# Fitting a nanobody to an SCP2 domain, edit by edit

A surface that mixes greasy side chains, charges and exposed backbone poses a chemical problem: a binder must displace water from it while leaving buried polar groups with partners. Here that surface belongs to an SCP2 sterol-binding domain-containing protein from Amphritea sp., and the binder is a nanobody.

Target sequence: MSDTQAMFEEMVGRFSSSAANGLDAVFQYKLDEGDAYFAAISEGDCTLGKGEHDDPSVVLLMDNQTFSEVLSGEANGMQAFMSGKIRAEGDIMLATRLETLFPVG

Starting nanobody: EVQLVESGGGLVQPGGSLRLSCAASDYNIRFDLVGWYRQAPGKGREFVAAILDTGTTTYADSVKGRFTISRDNSKNTVYLQMNSLRAEDTAVYYCAAVNLRTSSDKYWGQGTQVTVSS

Structure prediction before any mutation:
Amino acid sequence: MSDTQAMFEEMVGRFSSSAANGLDAVFQYKLDEGDAYFAAISEGDCTLGKGEHDDPSVVLLMDNQTFSEVLSGEANGMQAFMSGKIRAEGDIMLATRLETLFPVG
Amino acid sequence: EVQLVESGGGLVQPGGSLRLSCAASDYNIRFDLVGWYRQAPGKGREFVAAILDTGTTTYADSVKGRFTISRDNSKNTVYLQMNSLRAEDTAVYYCAAVNLRTSSDKYWGQGTQVTVSS
């Protein structure tokens, strides 16, 4: 299991089904290095997938360090987005829900 | 056309307070992520605080506990309450808004000067 895959598995393990409240969405992650991953939310569950999803709701682009820092809580995700360290394409409103869907702690 | 107008800047002594306003015209910022940035002379523009449409806030470490961002959607306005001001807070303060339904591009105001000096 790669360090990147382990980080995505940790993120998905934090999933809050109550925060999803009927959400059906696919959050596609593309990091500067390594494989792409996506989190698919449906029917109150979240499934991690490897690669690129055919129809993602939002695509999140960031370097590997930014992802690691946001996951660990060393950087705030909303601040990283406002600073240009995270770019979002598609339904950007969904990206604002990530802190409630996948809380840091 | 989106127009953001900052106001409330001025000269204040160390330890003083100011409240900045960011008002939008011809555009409803109800659903936007709104943030405050500042730029001191000779420095880059740095993040200060942001507020989501849901009311969730975040702050740069340098202002946490001293500054409070808030929004009043009935007035189409976002505020930055700045307390315990210090000389290093001297900067032009800019409001920015992002329409999270359409793009990640920011819309900027023209800025308001805050000067903290004895």

All structures and outcomes here are computed rather than measured, with each edit judged by how a model rates the interface. Each mutant is compared with the parent sequence, meaning the best design so far. Nanobody residues are numbered sequentially, not by an antibody scheme.

## 1. What does K106P do in CDR3?

The model cannot place the starting nanobody reliably on the target, so K106 has no known partner.

Prediction: The mutant is a poorer predicted binder and is dropped. Proline restricts the backbone, but with the placement still uncertain, contacts cannot explain the result.

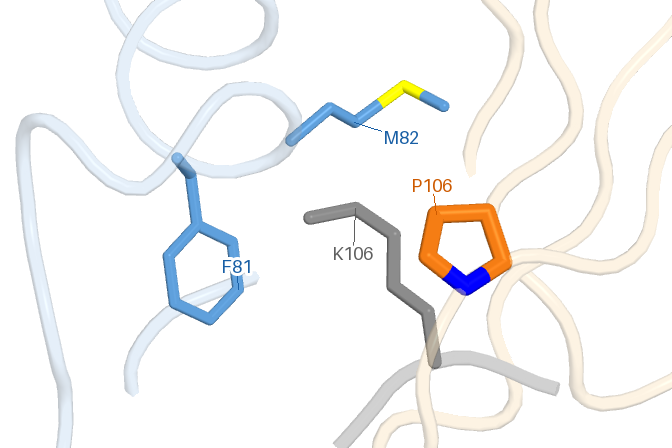
K106P near target F81 and M82, with the old side chain gray, the new one orange and target residues blue. These views use one predicted model apiece and draw its polar contacts as dashes; the text goes by what most predictions agree on, which may be fewer bonds.

## 2. How does A50D fare in CDR2?

This edit puts a negative charge in place of a small alanine with no established contacts.

Prediction: The edit is predicted to be harmful, and A50 stays. The complex remains unsettled. Aspartate may be costly to bury here, but that is a guess.

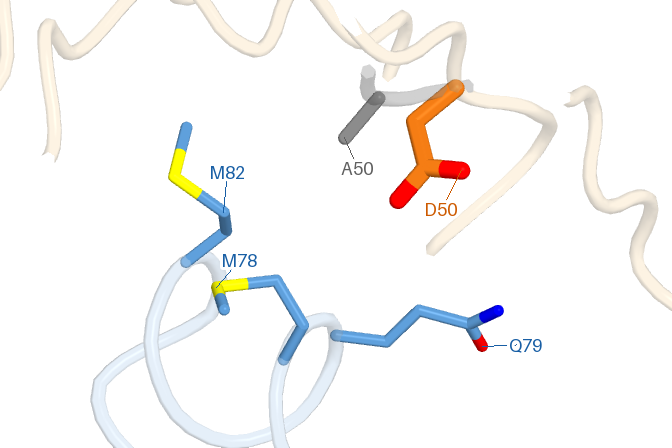
A50D beside target M78, Q79 and M82.

## 3. Does T56S make a difference?

T56, in CDR2, has no known partner either. Serine keeps its hydroxyl and lacks its methyl.

Prediction: Predicted binding is essentially unchanged, and no dependable complex emerges. The parent sequence stands.

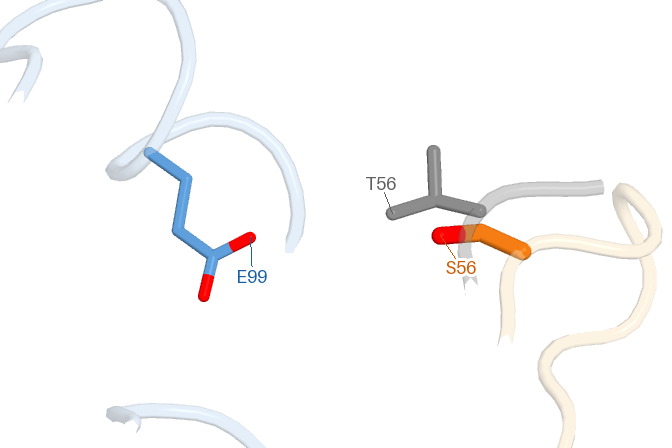
T56S with target E99.

## 4. What comes of L33M with A50Y?

CDR1 gets a flexible methionine and CDR2 a large aromatic ring, replacing residues whose contacts are still undefined.

Prediction: By the model, this mutant is less likely to bind, and both edits are discarded. Its placement stays uncertain, and neither edit can be singled out.

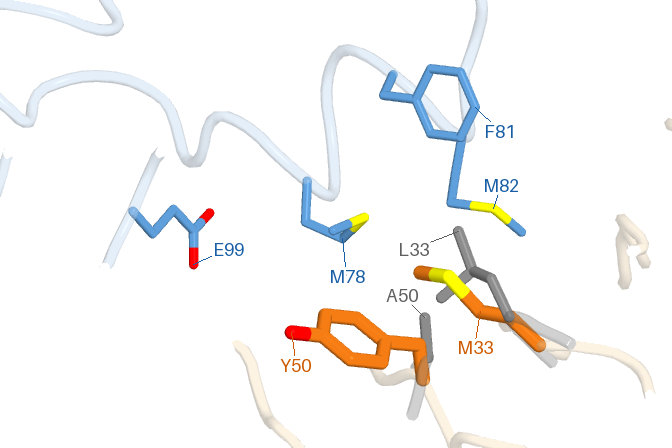
L33M and A50Y with target M78, F81, M82 and E99.

## 5. What happens with V98W?

V98, in CDR3 and without an established partner, gives way to the largest side chain.

Prediction: Predicted binding is improved, and this mutant becomes the parent sequence. The nanobody now has a defined position, with W98 against target F81 and M82. The broad indole ring probably covers these greasy helix residues in a way valine cannot.

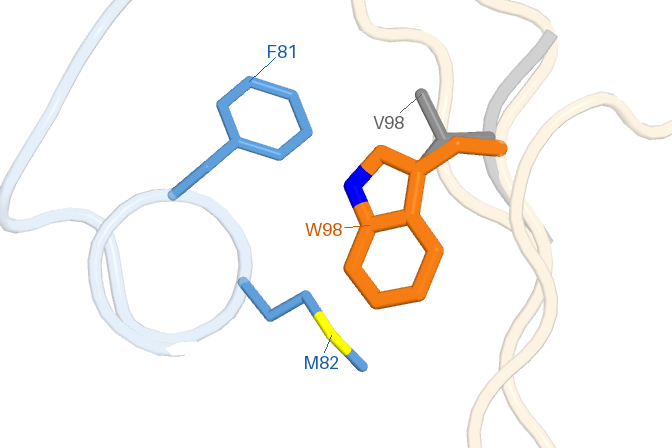
V98W with target F81 and M82.

## 6. What is the effect of S103A?

S103, in CDR3, only grazes target I92. The edit removes its hydroxyl.

Prediction: The edit is predicted to be harmless, but gains nothing and is not kept. A103 makes no lasting contact, suggesting that the light touch matters little.

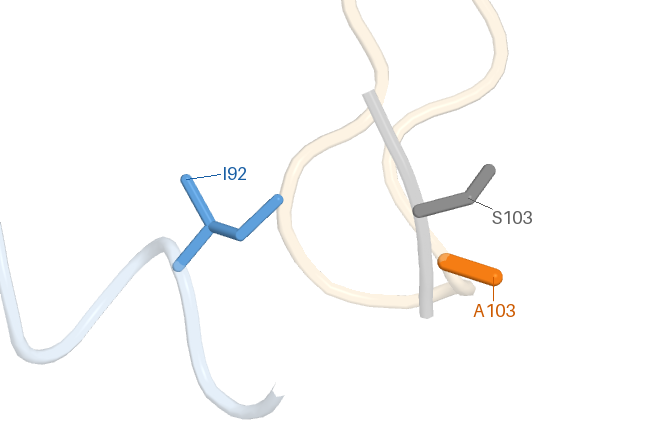
S103A with target I92.

## 7. How do T56F and R101Q fare together?

T56 brushes target M78, while R101, in CDR3, rests against target M93.

Prediction: The pair makes a poorer predicted binder and is set aside. The model no longer settles on a placement. Losing arginine's long chain against the methionine could be responsible, as could the bulky new ring.

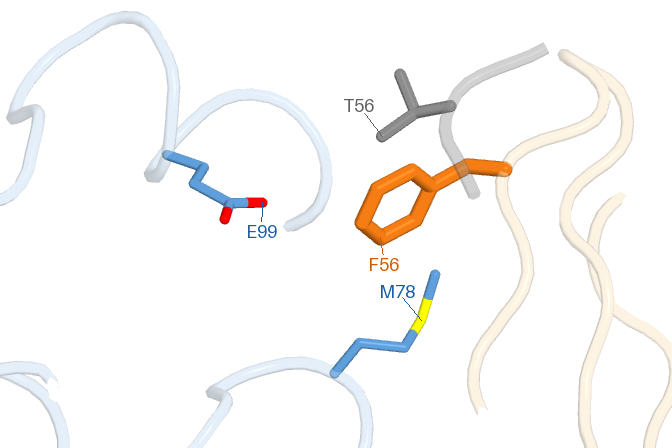
T56F with target M78 and E99.

## 8. What does L52D do in CDR2?

L52 lies against target M78 and T96. Aspartate is similarly branched, but shorter and charged.

Prediction: Predicted binding is sharply reduced, so L52 stays. The complex loses its defined arrangement, probably because a carboxylate gives up water here without a positive partner in return.

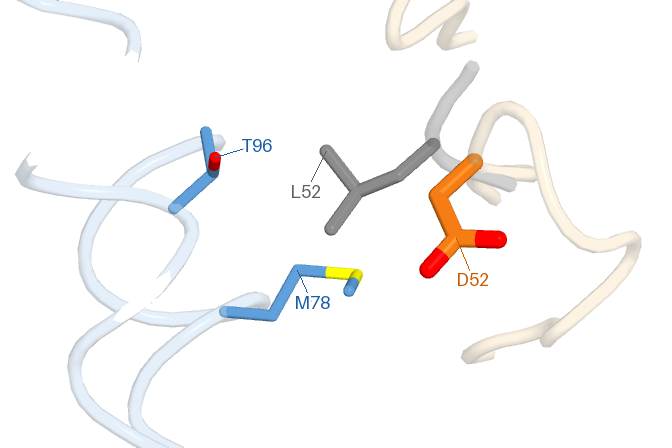
L52D with target M78 and T96.

## 9. What follows from S104K?

S104, in CDR3, makes only glancing contact with target I92. Lysine adds length and positive charge.

Prediction: The mutant is about as likely to bind, by the model, and is not adopted. K104 finds no steady partner, and nanobody L100 loses its contact with target F81 at no evident cost.

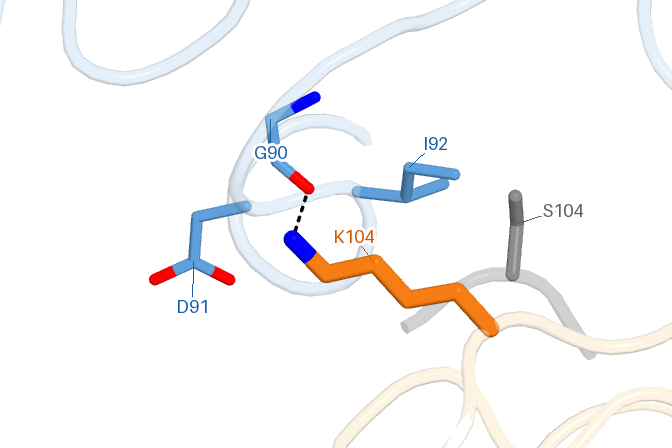
S104K with target G90, D91 and I92, the old binder laid onto the new pose.

## 10. What about S104Q with K106P?

Both edits fall in CDR3, where S104 skims target I92 and K106 has no regular contact.

Prediction: This is a far better predicted binder, and both edits enter the parent sequence. Q104 hydrogen-bonds to the backbone of target F81, I86 and A88 and lies against F81 and R87, while P106 stays clear of the target. Nanobody T58 loses its packing on target M78 and its hydrogen bond to Q79, and W98 leaves target F81.

Glutamine's amide both donates and accepts hydrogen bonds, which suits exposed backbone. It is a plausible source of the gain, though this pair cannot divide the credit.

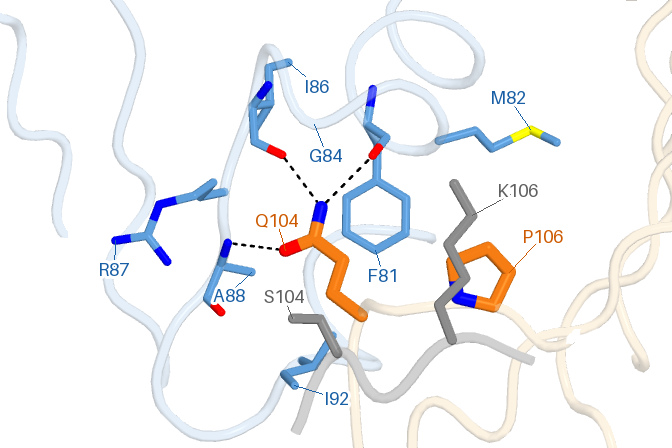
S104Q and K106P with target residues including F81, I86, R87 and A88.

## 11. How does T56Q fare?

In the current parent sequence, T56 has no persistent target contact. Glutamine is longer and still polar.

Prediction: The edit is predicted to be helpful and is carried forward. Q56 just reaches target E99 and T100. An amide may suit that polar stretch of helix, but such faint contacts explain little.

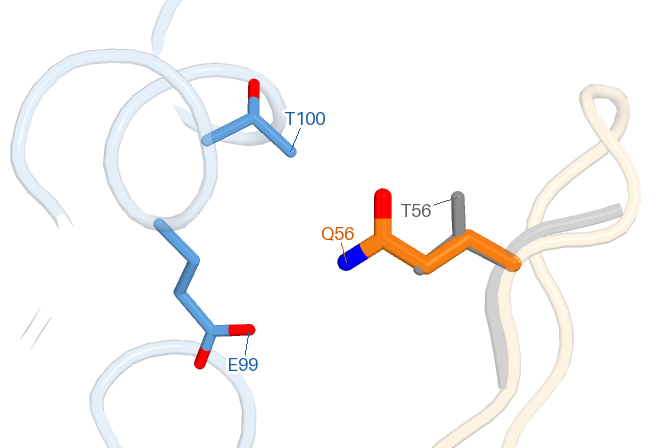
T56Q with target E99 and T100.

## 12. What does L33I change in CDR1?

L33 nestles against target M78, F81 and M82. Isoleucine has the same atoms but branches closer to the backbone.

Prediction: Predicted binding is reduced, and leucine stays. I33 keeps target F81 and M82 but loses M78, while nanobody L52 slips off target T96. Shape seems to matter here as well as greasiness.

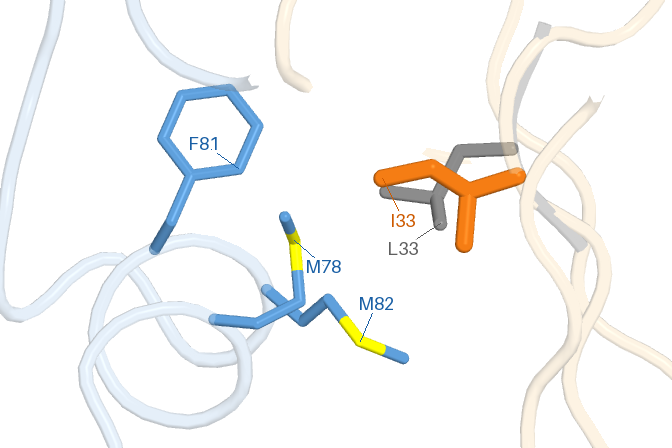
L33I with target M78, F81 and M82.

## 13. What if N28S accompanies L33I?

N28, also in CDR1, has no stable target contact, whereas L33 meets target M78, F81 and M82.

Prediction: The mutant is much less likely to bind, by the model, and is dropped. I33 only grazes target M82 and T96, and nanobody L52 again loses T96. S28 touches nothing consistently, so any part it plays in the steeper fall is presumably indirect, perhaps through loop shape.

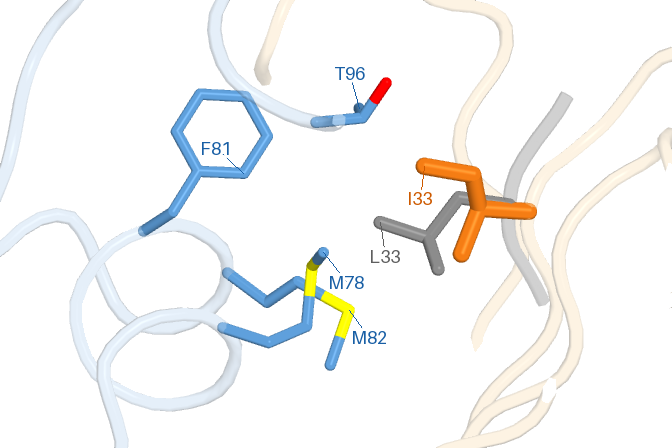
L33I with target M78, F81, M82 and T96.

## 14. What does Q104S do?

Q104 bonds to the backbone of target F81, I86 and A88 and packs against F81 and R87. This edit restores serine while retaining P106.

Prediction: The result is a much poorer predicted binder, so Q104 stays. S104 still touches target F81 and bonds to the A88 backbone, but loses the rest. Nanobody Y37 gains a hydrogen bond to the target M82 backbone and W98 regains F81, without making up the loss.

This isolates glutamine's contribution. Given that lysine brought no gain earlier, its value probably lies in combining reach with an amide.

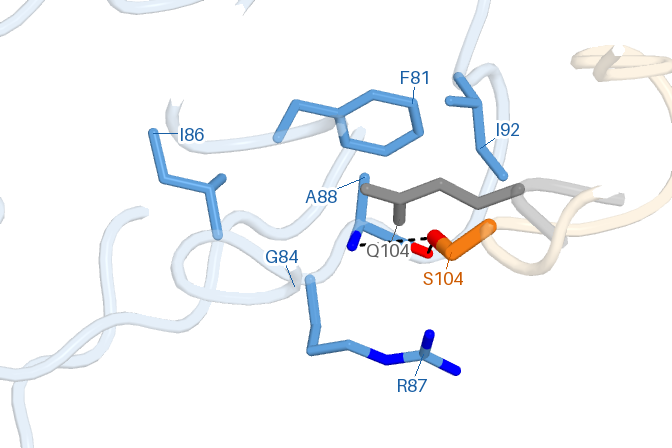
Q104S with target residues including F81, I86, R87 and A88.

## 15. Does T54S make a difference?

T54, in CDR2, has no sustained contact with the target. The edit trims off a methyl.

Prediction: Predicted binding holds about level, and the parent sequence is retained. S54 also stays clear of the target, which likely explains the tolerance.

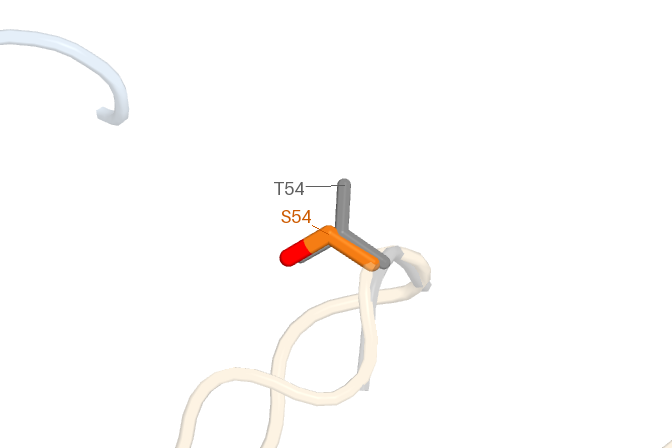
T54S, with no target residue close enough to draw.

## 16. How do L33I and T54S combine?

L33 sits against target M78, F81 and M82, while T54 has no steady partner.

Prediction: The combination is predicted to be harmful and is not kept. I33 again loses target M78, nanobody L52 loses target T96, and S54 makes no lasting contact. This mirrors L33I alone, pointing to isoleucine as the cause.

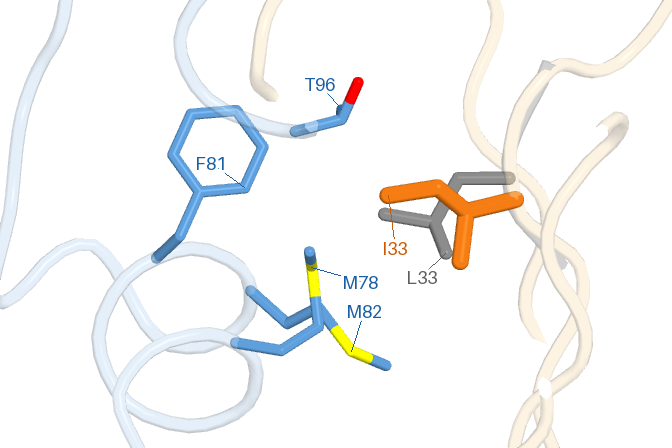
L33I with target M78, F81, M82 and T96.

## What does this target want?

The best design is mutant 11, carrying T56Q, V98W, S104Q and K106P. It is a far better predicted binder than the start, with a confidently modelled interface.

Final nanobody: EVQLVESGGGLVQPGGSLRLSCAASDYNIRFDLVGWYRQAPGKGREFVAAILDTGQTTYADSVKGRFTISRDNSKNTVYLQMNSLRAEDTAVYYCAAWNLRTSQDPYWGQGTQVTVSS

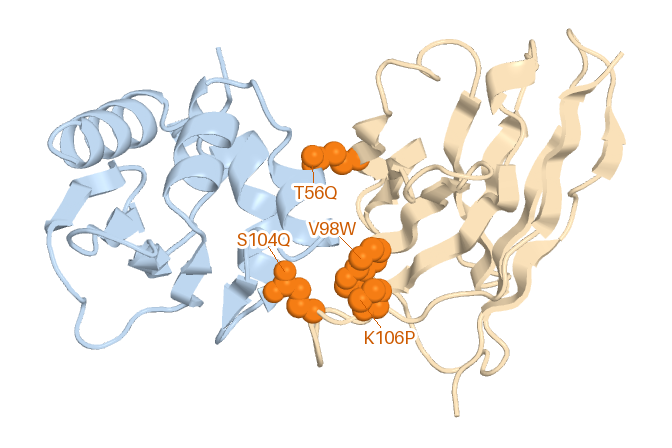
The final complex, target pale blue and binder pale orange, with side chains that differ from the start as orange spheres.

The predictions favor nonpolar cover for the target's helical patch of M78, F81 and M82. Nanobody L33 spans it, and L52 bridges target M78 and T96. W98, A50 and framework residues Y37 and F47 gather around target M82. Nearby, nanobody L100 covers target F81, I92 and M93, and D32 also meets M93.

At the adjoining loop and strand, the model favors glutamine at nanobody position 104 to pair with the target backbone, while D105 forms a salt bridge with target R87. Glutamine is also preferred at 56, for less clear reasons. P106 comes along with no demonstrated benefit of its own, and small edits at 54 and 103 appear tolerated.

The predictions argue against aspartate at nanobody positions 50 and 52, isoleucine at 33, and shortening Q104 to serine. They favor well-shaped hydrophobic side chains on the helices, with an amide long enough to reach the backbone beside them.